The target is a T9SS type A sorting domain-containing protein from Dinghuibacter, possibly a single domain of it: MAPHRLYAQTSPLPNPDESEKVVKVYPVPAVTFVNFEFQKDYDKSNSLVIYNFIGKKVYETVSMPAKLTLNVSDYYRGLYIYQVRNKTGEIIDSGKFLVTK

The starting binder is a nanobody, numbered sequentially along its chain: QVQLQESGGGLVQAGDSLRLSCTTSGSTFRLIAVGWFRQAPGEEREFGASITSDGITDYADSVKGRFTISRDNAKNTVYLQMNSLKAEDTAVYYCAALVGLSSSSREFKTYWGQGTQVTVSS

Modelled complex:
């Protein structure tokens, strides 16, 4: 048993957020602003939802632009999860970003 | 489906150190991050520190430089080394794990431990 492969290499599937990105999220970490910029498959009916680490929804829009700039200066520092959904509610991208001060 | 168990809390004096442990069990699917949160009586639960599956750490300003989060992959355990403890660090400390539920749905969930008490007397 290789001691250094356990956590990441025992995962059954790769993280879809790392391999099938539809949006670019930057900067990471974010201090004042974070951008969500579509790289492909943009549709004006796409929605964005952001959750904090404890699972509380902290942002939602139902018609995001191709580049959304979000002010996070009032967000608590920590890890956040985003989900991009199409018009039928299907998640087409998700991932994480960090807010720091 | 994922279970978290904290340990290592106790009563110590200001200036002392403690090491908290958070052991995860019951899952081989995608762990995204583990974090430590704390809650003093009458307060909301607040972020302390986190570590992602790819090793990125973050700390609240109140603990930065004093606390260190780390991970032992062989033991499925995340540690919070707490040095130079202050009375203000008195709280129940909870670990939380952010877990991807399935590759097809791209959904996630946060699982919580039951907490361990840390009391710092002066």
């Amino acid at each position: 048993m290789a001691p250094h492969r356990l956590y990441a290499q025992t995962s059954p599937l790769p993280n879809p957020d790392e391999s099938e990105k539809v949006v670019k999220v930057y900067p990471v970490p974010a201090v004042t602003f974070v951008n969500f910029e579509f790289q492909k498959d943009y549709d004006k009916s796409n929605s964005l939802v952001i959750y904090n680490f404890i699972g509380k929804k902290v942002y939602e829009t139902v018609s995001m632009p191709a580049k959304l700039t979000l002010n996070v200066s009032d967000y608590y520092r920590g890890l956040y999860i985003y989900q991009v959904r199409n018009k039928t509610g299907e998640i087409i991208d998700s991932g994480k970003f960090l807010v720091t001060k | 489906q994922v279970q978290l168990q904290e340990s290592g809390g106790g009563l110590v004096q200001a200036g002392d150190s403690l090491r908290l442990s958070c052991t995860t069990s019951g899952s081989t699917f995608r762990l995204i991050a583990v974090g430590w949160f704390r809650q003093a009586p009458g307060e909301e639960r607040e972020f302390g520190a986190s570590i992602t599956s790819d090793g990125i750490t973050d700390y609240a300003d109140s603990v930065k430089g004093r606390f260190t989060i780390s991970r032992d992959n062989a033991k499925n355990t995340v540690y919070l080394q707490m040095n130079s403890l202050k009375a203000e660090d008195t709280a129940v400390y909870y670990c939380a794990a952010l877990v991807g539920l399935s590759s097809s749905s791209r959904e996630f969930k946060t699982y919580w431990g039951q907490g361990t008490q840390v009391t710092v007397s002066s």

All structures here are predicted, and every effect on binding is computed from them rather than measured.

The starting nanobody, which serves as the first template, has no reliable placement on the target, so its contacts are unknown. Is a candidate with R30→Y in CDR1 and S53→G and Y59→F in CDR2 predicted to bind worse?

No, about equally. Its position is just as uncertain, and the changes are not kept.

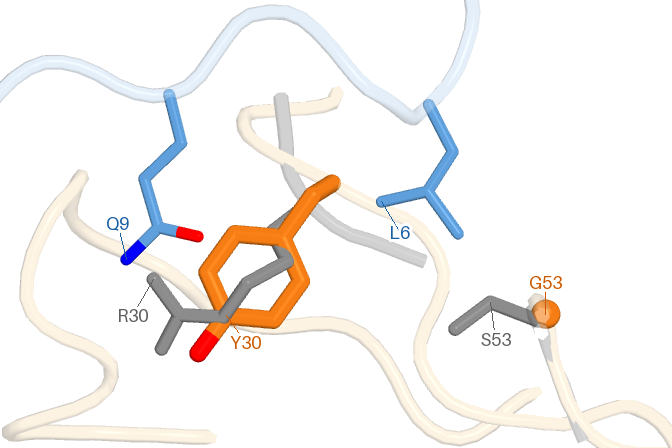
Binder changes R30→Y and S53→G are shown near target L6 and Q9, with old side chains gray, new ones orange and target residues blue. Only one of the repeated predictions is pictured each time, with dashes for its possible hydrogen bonds; only those that persist from model to model count as bonds in the text.

Is predicted binding enhanced by L31→R in CDR1 and F108→L in CDR3, two binder positions without established partners?

No, it is diminished. The candidate adds a charge and gives up an aromatic ring, but with no dependable model of the complex, neither can be blamed.

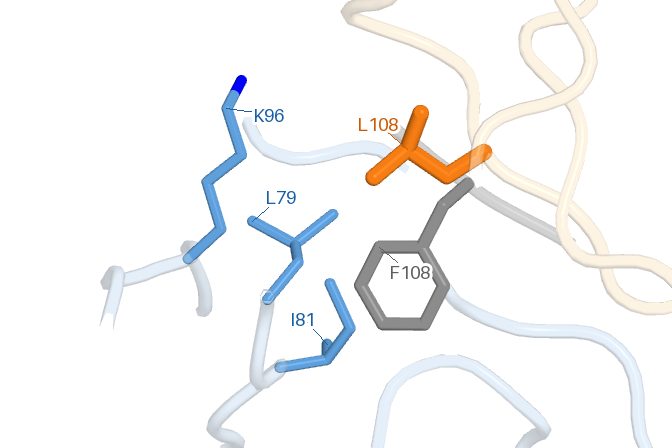
Binder change F108→L is shown with target L79, I81 and K96.

What is the expected consequence of D54→W and Y59→I in CDR2 with E107→Y in CDR3, where the binder's contacts are likewise unknown?

Reduced binding is predicted. Trading two acidic side chains for aromatic ones does not settle the nanobody on any site, and the cause of the decline is unclear.

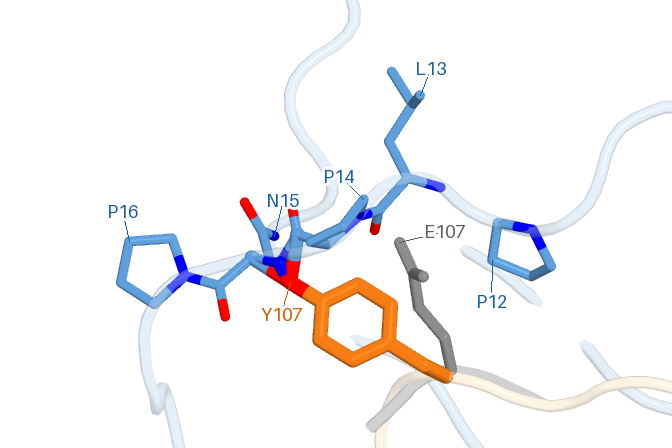
Binder change E107→Y is shown beside the target stretch from P12 to P16.

Do S50→N and S53→Y in CDR2, together with L98→S in CDR3, reduce the binder's computed affinity? None of the old residues has a known partner.

Yes, modelled affinity seems to decrease. CDR2 gains bulk and CDR3 loses a hydrophobic side chain, but there are no trustworthy contacts to show which matters.

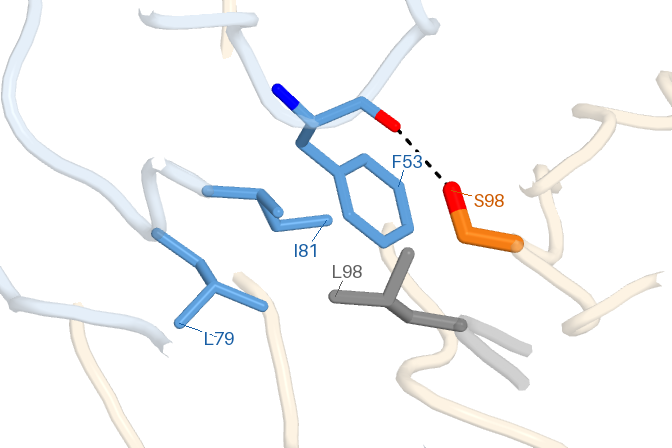
Binder change L98→S is shown with target F53, L79 and I81.

Is a candidate with V34→Y, D58→Q and T110→Y, one change in each CDR and all at positions with undefined contacts, expected to bind worse?

Yes, it is predicted to bind worse. Tyrosines are common at antibody interfaces, yet these two leave the nanobody's placement unresolved and the loss unexplained.

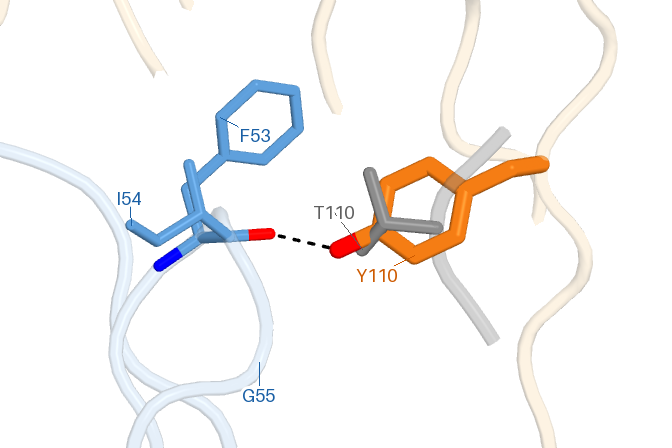
Binder change T110→Y is shown with target F53, I54 and G55.

Is modelled binding enhanced by L98→R, S105→R and R106→G, all in the binder's CDR3, which has no assigned contacts?

No, it is diminished. The loop becomes more positive and perhaps more flexible, but the complex is too uncertain to link either property to the result.

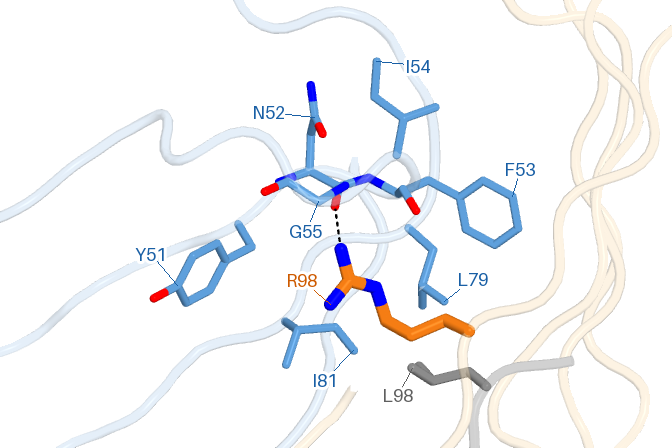
Binder change L98→R is shown with target Y51, F53, I54, L79 and I81.

What happens to predicted binding with R30→M in CDR1 and A96→L at the base of CDR3, where the binder also lacks known partners?

It is essentially unaltered. The added hydrophobic side chains bring no definite docking, and the starting design remains the template.

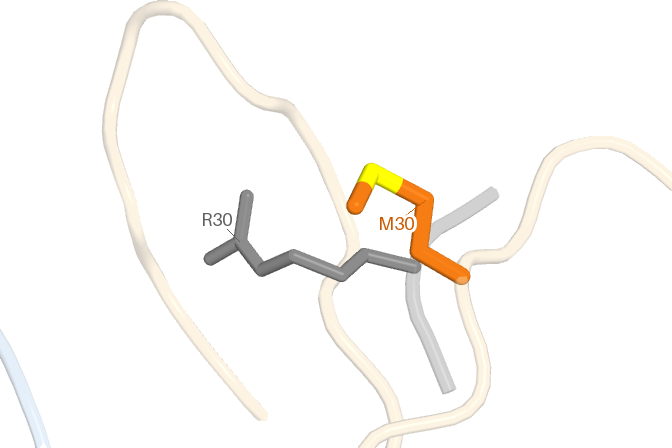
Binder change R30→M is shown with no target residue close enough to draw.

Do G100→Y, S103→R and S104→T, replacing three small CDR3 residues with unknown contacts, reduce the binder's computed affinity?

No, modelled affinity seems to increase, and this candidate becomes the template. The nanobody now takes up a credible position. Its Y100 lies against target D17 and hydrogen-bonds to target S94, while its R103 and T104 only graze target P16. The tyrosine plausibly supplies an anchor that glycine cannot, although the three changes are not tested separately.

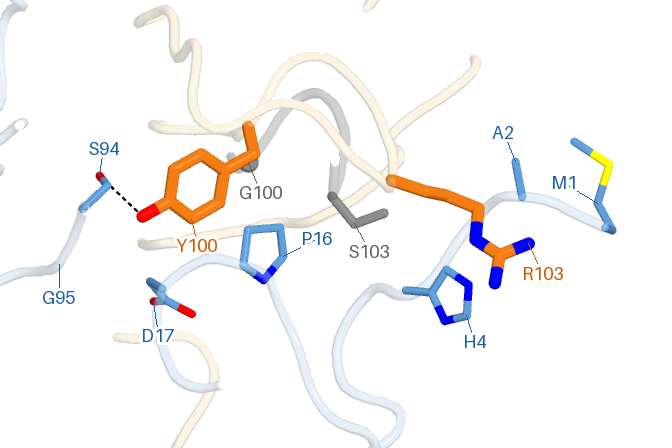
Binder changes S103→R and G100→Y are shown with target residues including P16, D17, S94 and G95.

In CDR3, binder R106 rests on target I91, D93 and S94, hydrogen-bonds to the backbone of target P16, and bonds through its own backbone to target Q83. Is predicted binding enhanced by R106→Y?

Yes, it is enhanced, and the change joins the template. Y106 gives up the bond to P16 but keeps the one to Q83, and it spreads across target L13, P16, I91, I92, D93 and S94. Elsewhere, binder I32 now meets target K96, and binder Y100 meets target P16. This single change earns the credit, probably because a broad ring covers the target's leucine, proline and isoleucines better than a flexible, charged arginine does.

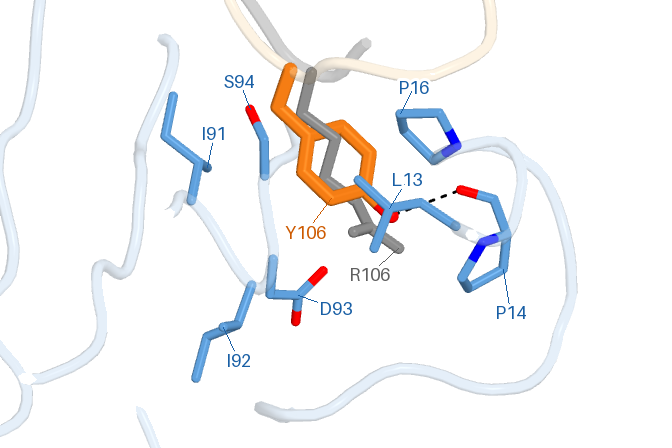
Binder change R106→Y is shown with target L13, P14, P16 and I91 to S94.

Binder Y59 in CDR2 hydrogen-bonds through its backbone to target R77, and binder L98 in CDR3 sits against target F53 and I81. What is the expected consequence of Y59→F with L98→A?

Enhanced binding is predicted, and both changes are carried forward. F59 only brushes R77, while A98 keeps F53 and lets go of I81. Binder F108 gains contact with target G55 and loses it with target Q83. These contacts do not readily explain the gain. The smaller alanine may let CDR3 settle more comfortably around target F53, but its effect cannot be separated from that of F59.

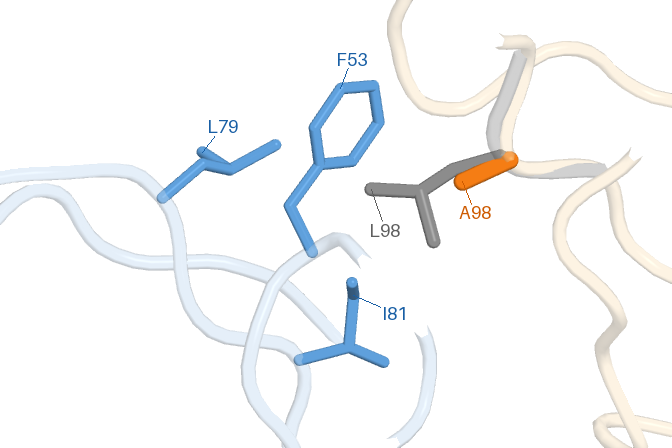
Binder change L98→A is shown with target F53, L79 and I81.

Binder R30 lightly touches target P14, N15 and P16, and binder F59 grazes target R77. Binder Y106 covers target L13, P16 and I91 to S94, and in this template also hydrogen-bonds to the backbone of target P14. Is a candidate with R30→N, F59→Y and Y106→G predicted to bind worse?

Yes, worse. N30 and Y59 remain marginal, and G106 keeps only the backbone bond to target Q83. Binder Y100 also loses target S94, and binder I32 loses target K96. Removing the ring at 106 is the likeliest cause, since the other two positions contribute little contact before or after.

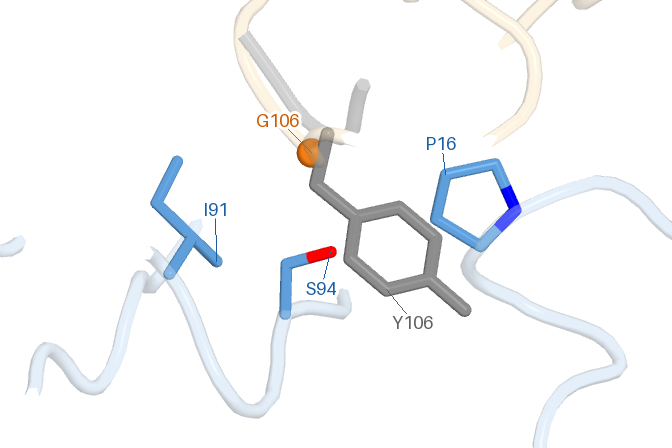
Binder change Y106→G is shown with target P16, I91 and S94.

In CDR1, binder I32 leans on target I81 and K96, while binder Y106 spans target L13, P16 and I91 to S94. Is modelled binding enhanced by I32→L with Y106→G?

No, it is greatly diminished. L32 reaches only I81, and G106 again retains just its backbone bond. Binder Y100 no longer packs against target S94, and contact with target L98 passes from binder D58 to I56. Both glycine candidates lose ground, which supports a role for the ring. The steeper fall here may reflect a poorer fit of leucine at 32.

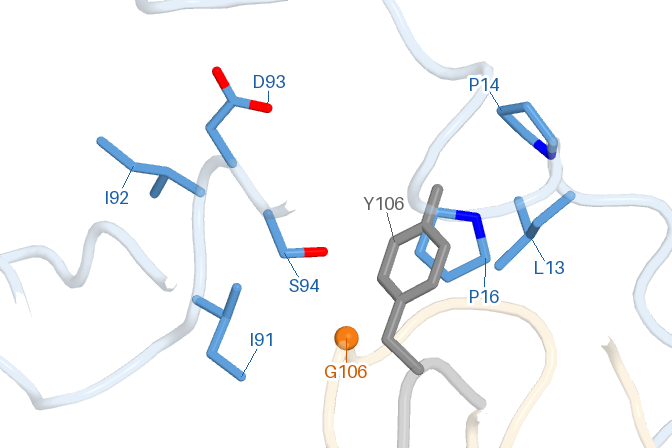
Binder change Y106→G is shown with target L13, P14, P16 and I91 to S94.

Binder S53 just reaches target K96, while binder Y100 lies on target P16 and S94 and hydrogen-bonds to the latter. Do S53→N and Y100→F reduce the computed affinity?

Yes, modelled affinity seems to decrease sharply, and the nanobody can no longer be placed reliably. Phenylalanine keeps the ring but lacks the hydroxyl, which suggests that the bond to S94 matters. The larger asparagine at 53 could also be responsible.

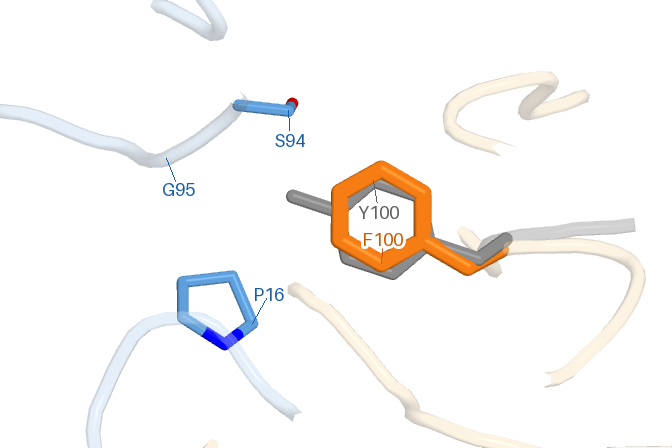
Binder change Y100→F is overlaid on the template's pose beside target P16, S94 and G95.

In CDR3, binder E107 forms a salt bridge with target R85 and contacts target I91, while binder F108 nestles against target Y51, G55 and I81. What do E107→P and F108→E mean for predicted binding?

It is greatly reduced. The nanobody docks differently, with its P107 on target F53 and its E108 finding no lasting partner. Proline cannot make the salt bridge and restricts the backbone, and glutamate is a poor match for a largely nonpolar patch. Either could plausibly dislodge the loop.

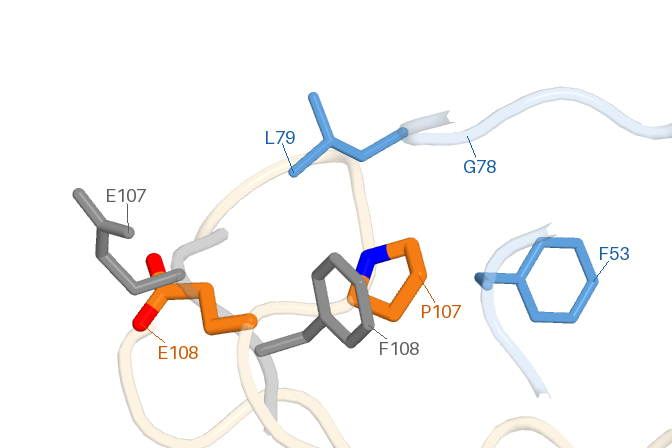
Binder changes E107→P and F108→E are shown with target F53, G78 and L79.

In CDR1, binder A33 sits against target F53 and binder G35 skims it, while binder T104 in CDR3 grazes target Q9 and L13. Is a candidate with A33→V, G35→W and T104→I expected to bind worse?

Yes, it is predicted to bind far worse, and no dependable arrangement remains. Larger residues at 33 and 35 may fill the space that target F53 needs, though a contribution from I104 cannot be excluded.

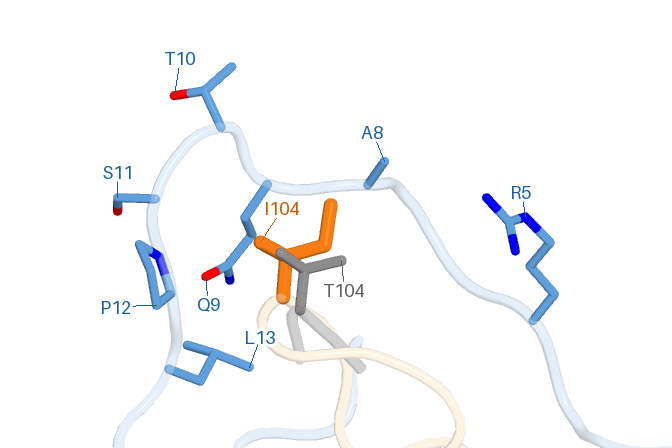
Binder change T104→I is shown with target R5 and A8 to L13.

Binder A98 contacts target F53, binder T104 lies at the fringe by target Q9 and L13, and binder Y106 covers the patch around target P16 and I91. Is computed binding enhanced by A98→L, T104→R and Y106→R?

No, it is greatly diminished. Binder L98 regains target I81, and R104 has no stable contact. R106 forms a salt bridge with target E20 but gives up target L13, P16, I92 and D93. In CDR2, binder T52 loses target L79, and binder D54 loses its salt bridge to target K96. Two of the changes undo substitutions from earlier improvements, and the new charge pair apparently cannot make up for what is lost.

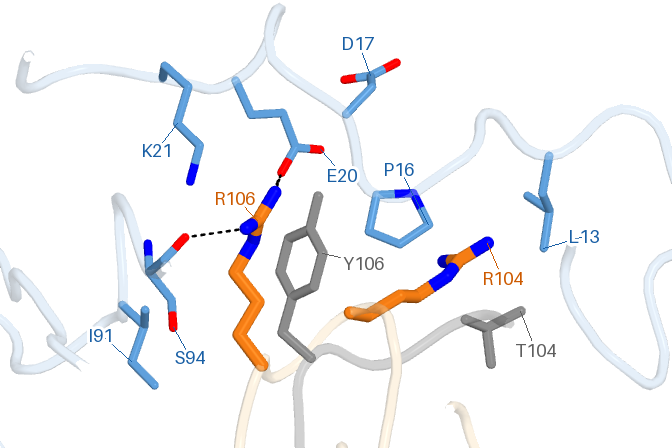
Binder changes Y106→R and T104→R are shown with target residues including L13, P16, E20, I91 and S94.

In CDR2, binder I56 brushes target L98, binder D58 rests on that leucine and forms a salt bridge with target R77, and binder F59 grazes the same arginine. Do I56→Y, D58→Y and F59→W reduce the predicted affinity?

Yes, modelled affinity seems to decrease. Y58 lies on target G78, L79 and L98 and hydrogen-bonds to the L79 backbone, but Y56 finds no steady partner and W59 stays peripheral. The salt bridge from position 58 is gone, as are the bridge from binder D54 to target K96 and the contact of binder T52 with target L79. Charge pairing may be worth more than aromatic bulk on this basic part of the target.

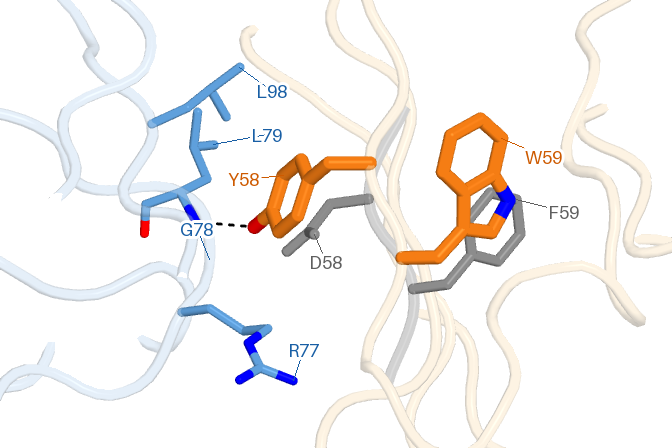
Binder changes D58→Y and F59→W are shown with target R77, G78, L79 and L98.

Binder S105 in CDR3 makes only glancing contact with target L13. What is the expected consequence of S105→R?

Reduced binding is predicted. The arginine holds on to nothing, and its neighbours suffer: binder Y106 loses its hydrogen bond to the backbone of target P14, and binder E107 loses its salt bridge to target R85. A long, positive side chain may distort the loop or compete for E107, so even a residue with little contact can matter.

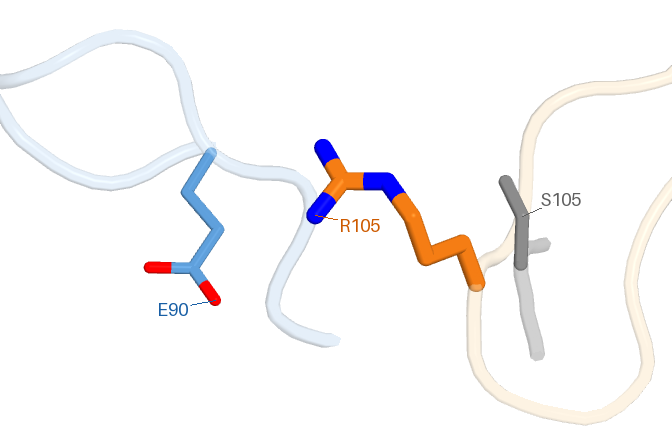
Binder change S105→R is shown with target E90.

Binder Y100 engages target P16 and S94, binder T104 skims target Q9 and L13, and binder F108 fits against target Y51, G55 and I81. Is a candidate with Y100→K, T104→W and F108→M predicted to bind worse?

Yes, far worse, and its position on the target becomes uncertain. Replacing two well-seated rings with flexible chains is a likely cause, although the bulky tryptophan may also interfere. The template stays as it is.

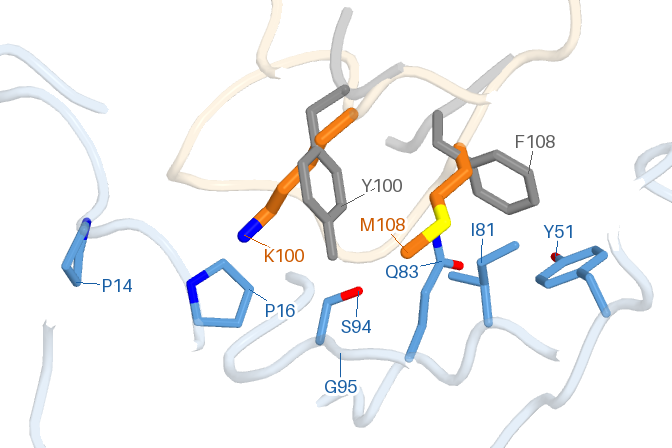
Binder changes F108→M and Y100→K are overlaid on the template's pose with target residues including P16, Y51, I81 and S94.

The best design carries Y59→F, L98→A, G100→Y, S103→R, S104→T and R106→Y. It is predicted to bind far better than the starting nanobody, with moderate confidence in the modelled interface.

Its sequence is: QVQLQESGGGLVQAGDSLRLSCTTSGSTFRLIAVGWFRQAPGEEREFGASITSDGITDFADSVKGRFTISRDNAKNTVYLQMNSLKAEDTAVYYCAAAVYLSRTSYEFKTYWGQGTQVTVSS

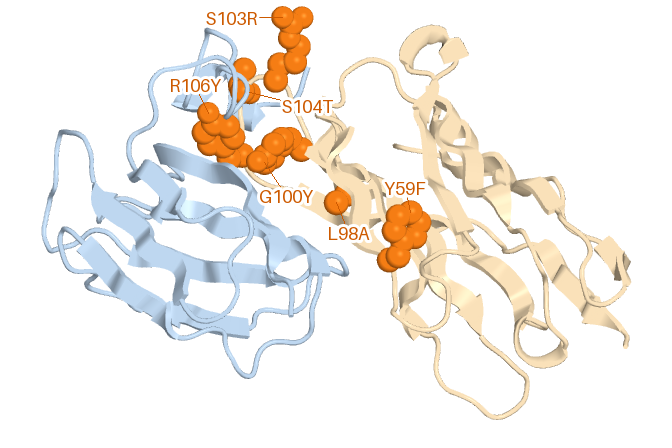
The whole complex is shown with the target pale blue, the binder pale orange and the side chains that differ from the start as orange spheres.

Against this target, the predictions favor a CDR3 with three aromatic anchors. The best supported is tyrosine at binder position 106, which spans the target's L13 to P16 loop and I91 to S94 stretch. On the evidence of combined changes, they also favor tyrosine at 100, hydrogen-bonded to target S94, and phenylalanine at 108, against target Y51, G55 and I81.

Around target F53, the models favor small binder residues, namely A33, G35 and A98. Binder T110 and the framework residues F37 and W112 complete the cover over target F53 and I54, while binder I32 and T52 rest on target I81 and L79 respectively. Acidic side chains meet the target's basic ones: binder D54 pairs with target K96, binder D58 and D61 with target R77, and binder E107 with target R85.

The predictions argue against arginine at binder position 105. Less directly, because those changes come in groups, they also argue against replacing the aromatic anchors, crowding target F53, and trading the binder's salt-bridging acids for uncharged side chains.